Biochemist: The target is a bacterial DUF1330 domain-containing protein: MSDPTMYLIVNSTMIPGKMEQMQNYASQVTPLLLKGGGEMIARYGVVEQMNGEGGPKAIAVMKFPSGQAIKEALSTDEFKALSVLRDEAFSRVDQMICSAL

The starting design is a 77-residue minibinder: SEAEEVIERSRRLFEQAPRDPRVRGVYSDILLLVPFYRLELEESGEGERRATTAQFVRAGRPFLAELAEAVAAAKAQ

Predicted starting complex, target first:
Amino acid sequence: MSDPTMYLIVNSTMIPGKMEQMQNYASQVTPLLLKGGGEMIARYGVVEQMNGEGGPKAIAVMKFPSGQAIKEALSTDEFKALSVLRDEAFSRVDQMICSAL
Amino acid sequence: SEAEEVIERSRRLFEQAPRDPRVRGVYSDILLLVPFYRLELEESGEGERRATTAQFVRAGRPFLAELAEAVAAAKAQ
């Protein structure tokens, strides 16, 4: 029995002054996610937070063939090794496996 | 400006192979950079805006190189 299509949704906020570090991270993580079967579906910049506090400044939606594909991509040693670069560039990175409702 | 040129050149490159997964991936990463750049400009004083723009251009150049490479590879297929 195969898993349904699932989505990796990423909420992020970059640390001010870290655009070069963000580039260094993204150039390495994006190929890994593509290799894992991911496809970039949408990316949104948060223009204004209408209520609440502490929301992200960017949202990405990547489509994967299954939830297992997402778990495997995020569990590789290569992906885990990038956490240091991630933390240098971002104050917030929430990575969530989601289903379409 | 140099920042506008980075943004415009990336769009033109993207349009050459917009369905290629690598091209889409790199272009989306460039698009991620733009809202963070704009936020930093809004928070910068007048004397800091030049430095903020220079940082955006420095981050954008490697992305442009990656995008150009992805587009060339996509067109060779």
């Amino acid at each position: 029995m195969s898993d349904p299509t699932m989505y990796l949704i990423v909420n992020s906020t970059m640390i001010p002054g870290k655009m070069e570090q963000m580039q260094n991270y993204a150039s390495q993580v994006t190929p890994l996610l593509l290799k894992g079967g991911g496809e970039m579906i949408a990316r949104y910049g948060v223009v204004e937070q209408m209520n609440g506090e502490g929301g992200p400044k960017a949202i990405a939606v990547m489509k994967f063939p299954s939830g297992q594909a997402i778990k495997e991509a995020l569990s590789t040693d290569e992906f885990k090794a990038l956490s240091v670069l991630r933390d240098e560039a971002f104050s917030r990175v929430d990575q969530m496996i989601c289903s379409a409702l | 400006s140099e920042a506008e040129e980075v943004i415009e050149r990336s769009r033109r490159l993207f349009e050459q192979a917009p369905r290629d997964p690598r091209v889409r991936g790199v272009y989306s990463d460039i698009l991620l950079l733009v809202p963070f750049y704009r936020l930093e400009l809004e928070e910068s004083g007048e004397g800091e805006r030049r430095a903020t723009t220079a940082q955006f251009v420095r981050a954008g150049r490697p992305f442009l190189a990656e995008l150009a490479e992805a587009v060339a590879a996509a067109k060779a297929q």

How does it sit?

Structural biologist: It binds through its second and third helices in the model. Binder L33, Y37, F56 and A59 surround target M19, while binder F36 lies against target T13, M14, K57 and A58. Salt bridges join binder D29 to target R43 and binder R58 to target E20. All the structures and outcomes here come from computation, with nothing measured experimentally.

Biochemist: What does the first round's swap, T52V, do?

Structural biologist: It is predicted to be harmless. Threonine and valine both only graze target M19, so this position probably contributes little. We keep the starting design.

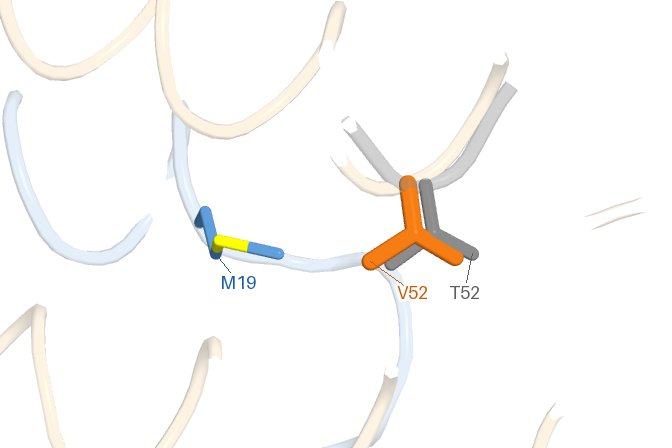
Binder swap T52V beside target M19, with the old side chain gray, the new one orange and target residues blue. The close-ups each come from a single predicted structure, whose polar contacts are dashed; a bond that most other predictions lack is treated as absent in the text.

Biochemist: What about G25A+Y37A?

Structural biologist: That pair is predicted to be helpful and becomes the current lead. Binder G25 only brushed target T30, whereas alanine rests against target L34, as binder R22 now does. Binder A37 still reaches target M19 without the tyrosine ring. Alanine suits helices and adds a little nonpolar surface over glycine, but neither swap can be credited separately.

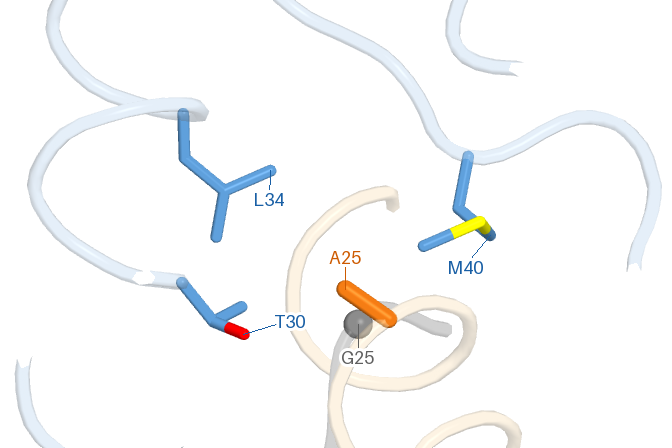
Binder swap G25A with target T30, L34 and M40.

Biochemist: And L32E+G47E on top of that?

Structural biologist: The prediction is neutral, so the lead stands. Binder E32 keeps leucine's contacts with target M22 and R43, adding a salt bridge to R43 and a hydrogen bond to target S12. The cost of partly burying a charge may cancel those gains. Binder position 47 stays clear of the target.

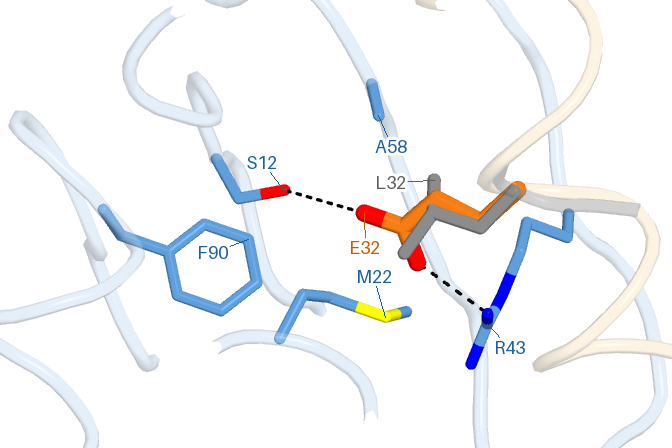
Binder swap L32E with target S12, M22, R43, A58 and F90.

Biochemist: How does P21R+D29N fare?

Structural biologist: It is predicted to be helpful, and both swaps carry forward. Where proline hardly reached target L34, binder R21 hydrogen-bonds to the backbone of target L34 and G38. Binder N29 gives up aspartate's salt bridge but hydrogen-bonds to target T30 and R43. Either the longer reach or the neutral amide could be responsible.

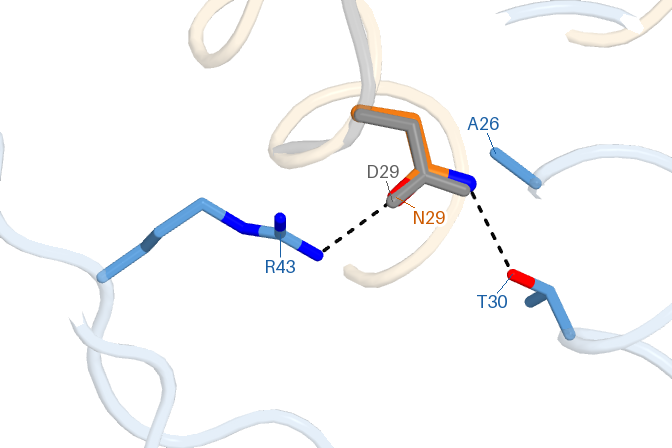
Binder swap D29N with target A26, T30 and R43.

Biochemist: What happens with F56G+E66R?

Structural biologist: The model calls it very harmful, and we drop it. Binder F56 covered target M19, which glycine scarcely touches. Binder R66 keeps the hydrogen bond to target S27 but loses the close packing there. I suspect the missing ring, especially as glycine also destabilizes helices, though the pair leaves that unsettled.

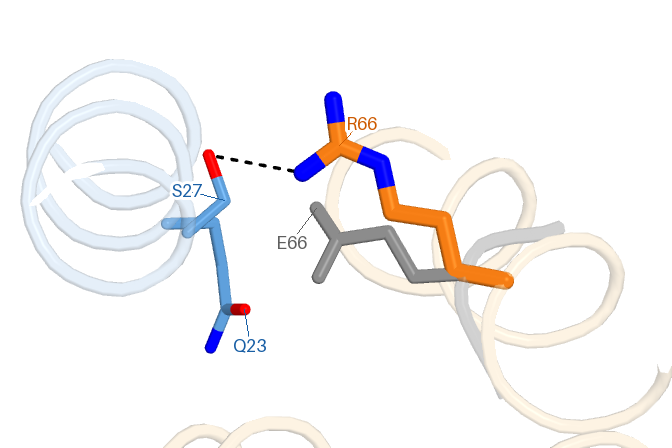
Binder swap E66R with target Q23 and S27.

Biochemist: And N29Q+F36V?

Structural biologist: This is predicted to be very harmful, so the lead is unchanged. Binder Q29 leans on target A26 and loses the hydrogen bonds to target T30 and R43, perhaps because it is too long. Binder V36 retains only target M14 from the broad patch phenylalanine covered.

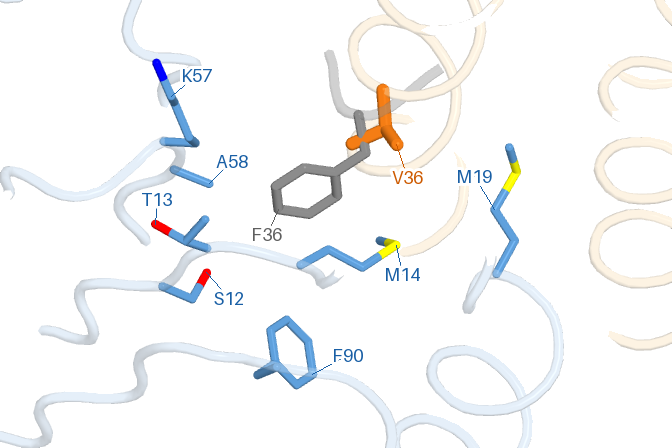
Binder swap F36V with target S12, T13, M14, M19, K57, A58 and F90.

Biochemist: What does F36I do by itself?

Structural biologist: It is predicted to be harmless, though we keep phenylalanine. Isoleucine also holds only target M14, and the contacts don't explain why that costs so little. The ring seems dispensable, which casts suspicion on N29Q in the previous round, although valine is smaller than isoleucine.

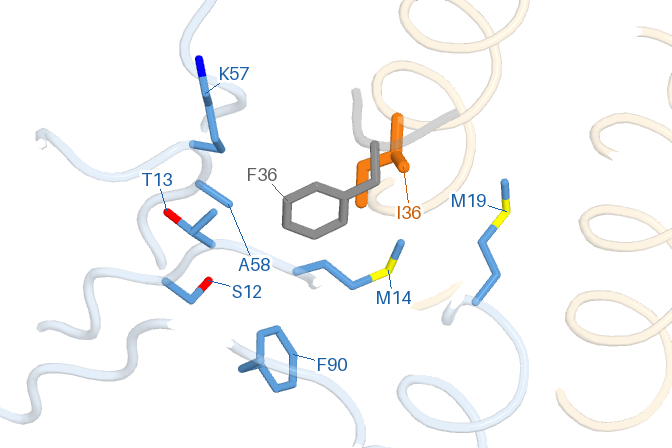
Binder swap F36I with target S12, T13, M14, M19, K57, A58 and F90.

Biochemist: What about A59G?

Structural biologist: It comes out as very harmful in the prediction and is discarded. The methyl of binder A59 fits against target M19 and E20. Glycine loses M19 and only skims E20 and Q23, probably leaving a gap and a looser helix.

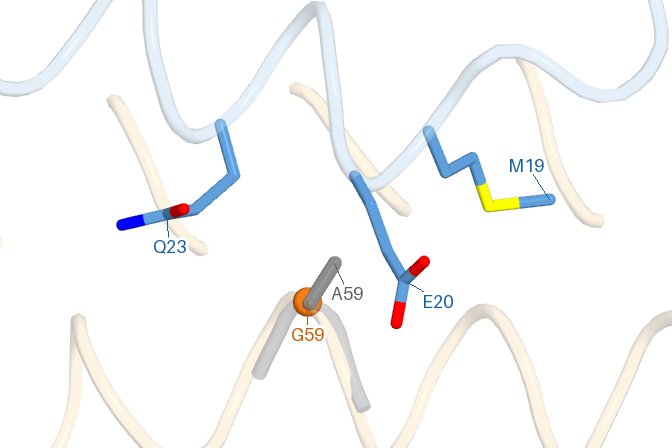
Binder swap A59G with target M19, E20 and Q23.

Biochemist: And A59R?

Structural biologist: That is also predicted to be very harmful, so alanine stays. Arginine adds a salt bridge to target E20 and contact with target Q23, but binder L33, A37 and Q55 lose contacts with target M22, M19 and G17, respectively. I infer that the space fits a methyl, and that more bulk disturbs the neighbors.

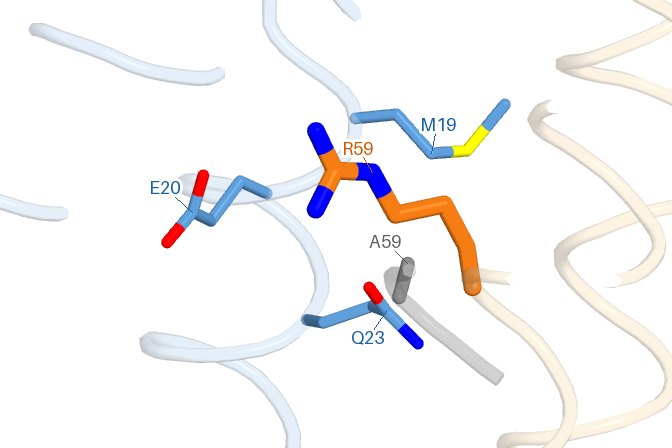
Binder swap A59R with target M19, E20 and Q23.

Biochemist: How about R22E+E66L?

Structural biologist: The pair is predicted to be harmful and isn't kept. Binder E22 still touches target L34, but its reversed charge may sit poorly near target E39. Binder L66 lies against target S27 without glutamate's hydrogen bond. Either change could account for the loss.

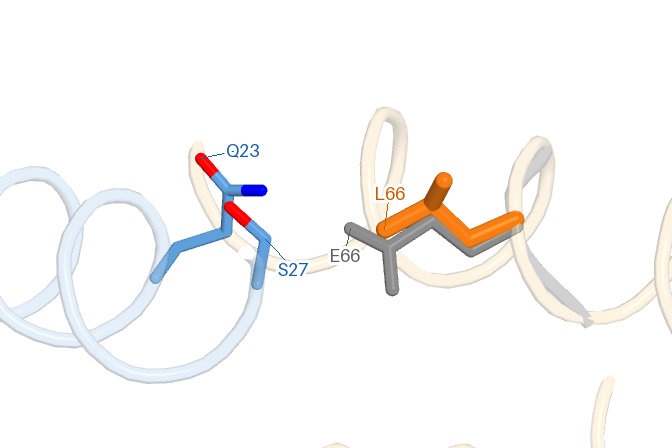
Binder swap E66L with target Q23 and S27.

Biochemist: What does Q55E do?

Structural biologist: It is predicted to be helpful, giving us a new lead. Like glutamine, binder E55 nestles against target G17 and M19 and hydrogen-bonds to the backbone of target K18 and M19. A carboxylate may accept those bonds better, since backbone NH groups near the start of a helix favor negative charge. Binder L39 also gains contact with target P16.

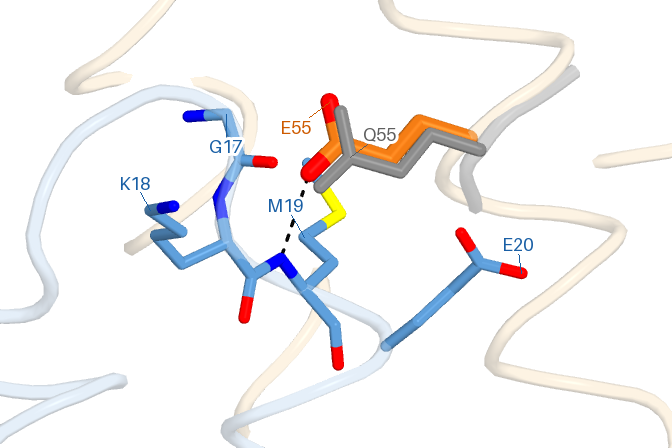
Binder swap Q55E with target G17, K18, M19 and E20.

Biochemist: And L32E alone, on this lead?

Structural biologist: Here it is predicted to be harmful, so leucine remains. The salt bridge to target R43 forms again, but without the earlier hydrogen bond to target S12, and binder N29, F36 and L39 lose some contact. A charge beside nonpolar target M22 may at best break even. Since the lead has changed and G47E is absent, the difference between the rounds has no clear cause.

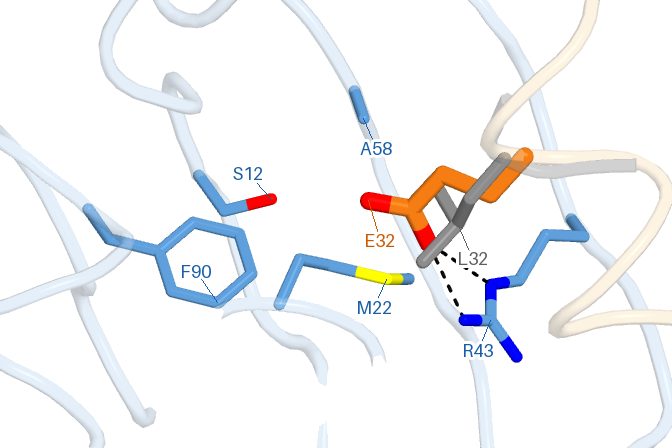
Binder swap L32E with target S12, M22, R43, A58 and F90.

Biochemist: What comes of R58K+A59N?

Structural biologist: A very harmful result is predicted, and we keep neither. Binder K58 preserves the salt bridge to target E20 but packs less. Binder N59 adds a hydrogen bond to E20's backbone, while binder E55 loses its bond to target K18. Crowding at position 59 would fit, though lysine may share the blame.

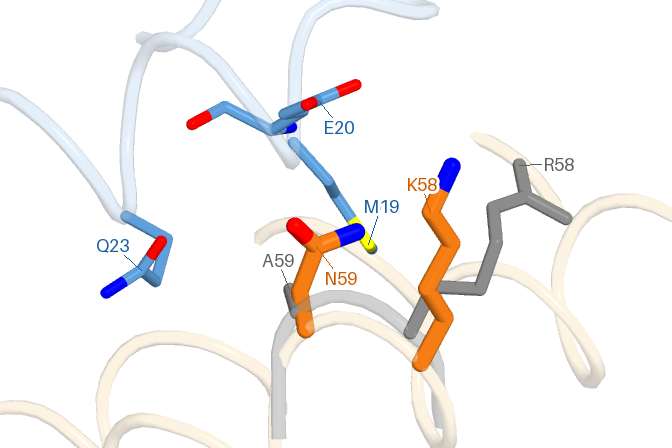
Binder swaps R58K+A59N with target M19, E20 and Q23.

Biochemist: And L33Y+A59E?

Structural biologist: Together they are predicted to be very harmful, and the lead holds. The binder can't be placed reliably, so its new contacts are unknown. Binder L33 and A59 both lay against target M19, and enlarging them may overfill that site. Glutamate could also repel target E20.

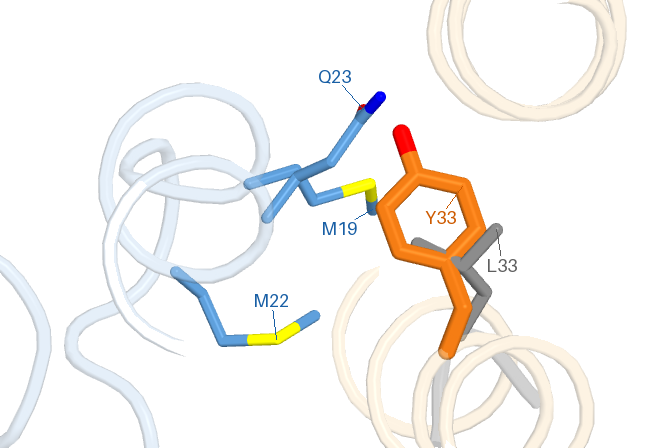
Binder swap L33Y with target M19, M22 and Q23.

Biochemist: What about N29S+F36L?

Structural biologist: We leave that out, as it is predicted to be very harmful. Binder S29 loses the hydrogen bonds to target T30 and R43, perhaps being too short, and binder L36 keeps only target M14. Because isoleucine was tolerated at 36, I suspect position 29, but neither of these swaps appears alone.

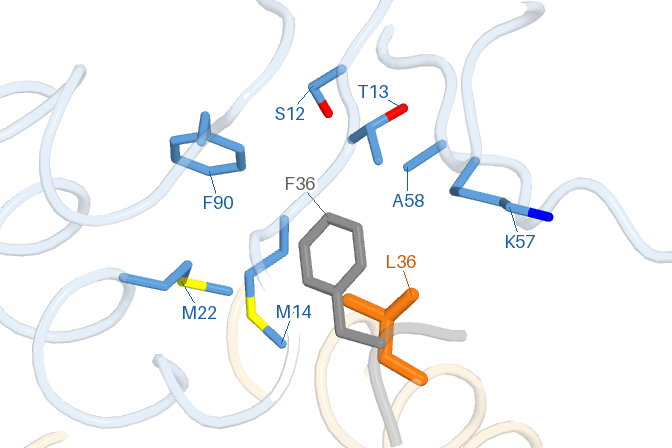
Binder swap F36L with target S12, T13, M14, M22, K57, A58 and F90.

Biochemist: And P35H?

Structural biologist: Histidine is predicted to be helpful and is kept. It preserves proline's contact with target G45 and adds a hydrogen bond to the backbone of target K57. Removing a mid-helix proline may also ease strain. The gain comes even though binder F36 loses some contacts and binder E55 now sits near the like charge of target E20.

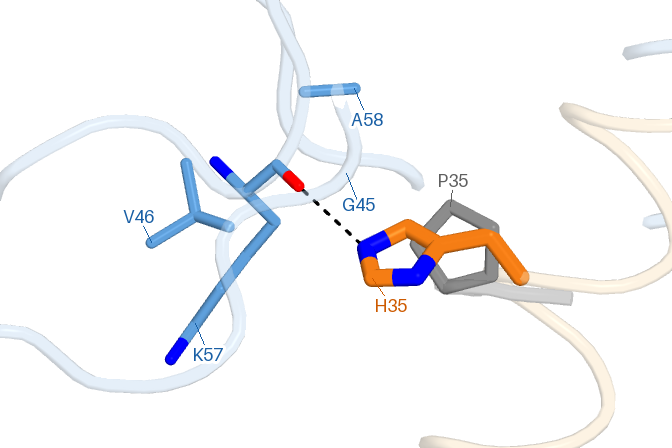
Binder swap P35H with target G45, V46, K57 and A58.

Biochemist: Which design is best overall?

Structural biologist: The one carrying P21R+G25A+D29N+P35H+Y37A+Q55E, which is predicted to be much better than the start, with a confidently modelled interface.

Its sequence is: SEAEEVIERSRRLFEQAPRDRRVRAVYSNILLLVHFARLELEESGEGERRATTAEFVRAGRPFLAELAEAVAAAKAQ

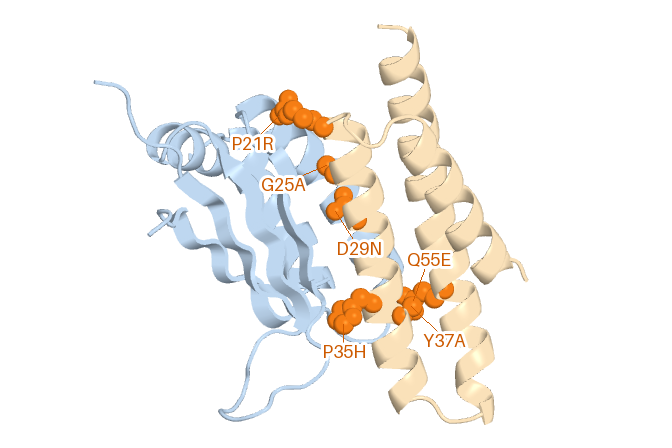
The final complex, with the target pale blue, the binder pale orange and side chains that differ from the start as orange spheres.

Biochemist: So what does this target want from a binder?

Structural biologist: The predictions favor a snug nonpolar cover over target M19 and M22, supplied by binder L32, L33, F56, A59 and F63. Alanine is the clearest requirement at binder 59, while binder 36 accepts phenylalanine or isoleucine against target M14.

Around that core, they favor polar side chains matched to the target's backbone: binder E55 for target K18 and M19, and binder H35 for target K57. With less certainty, because they arrived in pairs, they support binder R21 and A25 near target L34, and binder N29 between target T30 and R43. The best design also retains binder R58 at target E20 and binder E66 at target S27.

The predictions argue against shrinking or enlarging binder 59, putting glutamate at 32 and, more tentatively, removing the ring at 56 or changing the side-chain length at 29. An extra salt bridge is no sure gain when it disturbs the packing around it.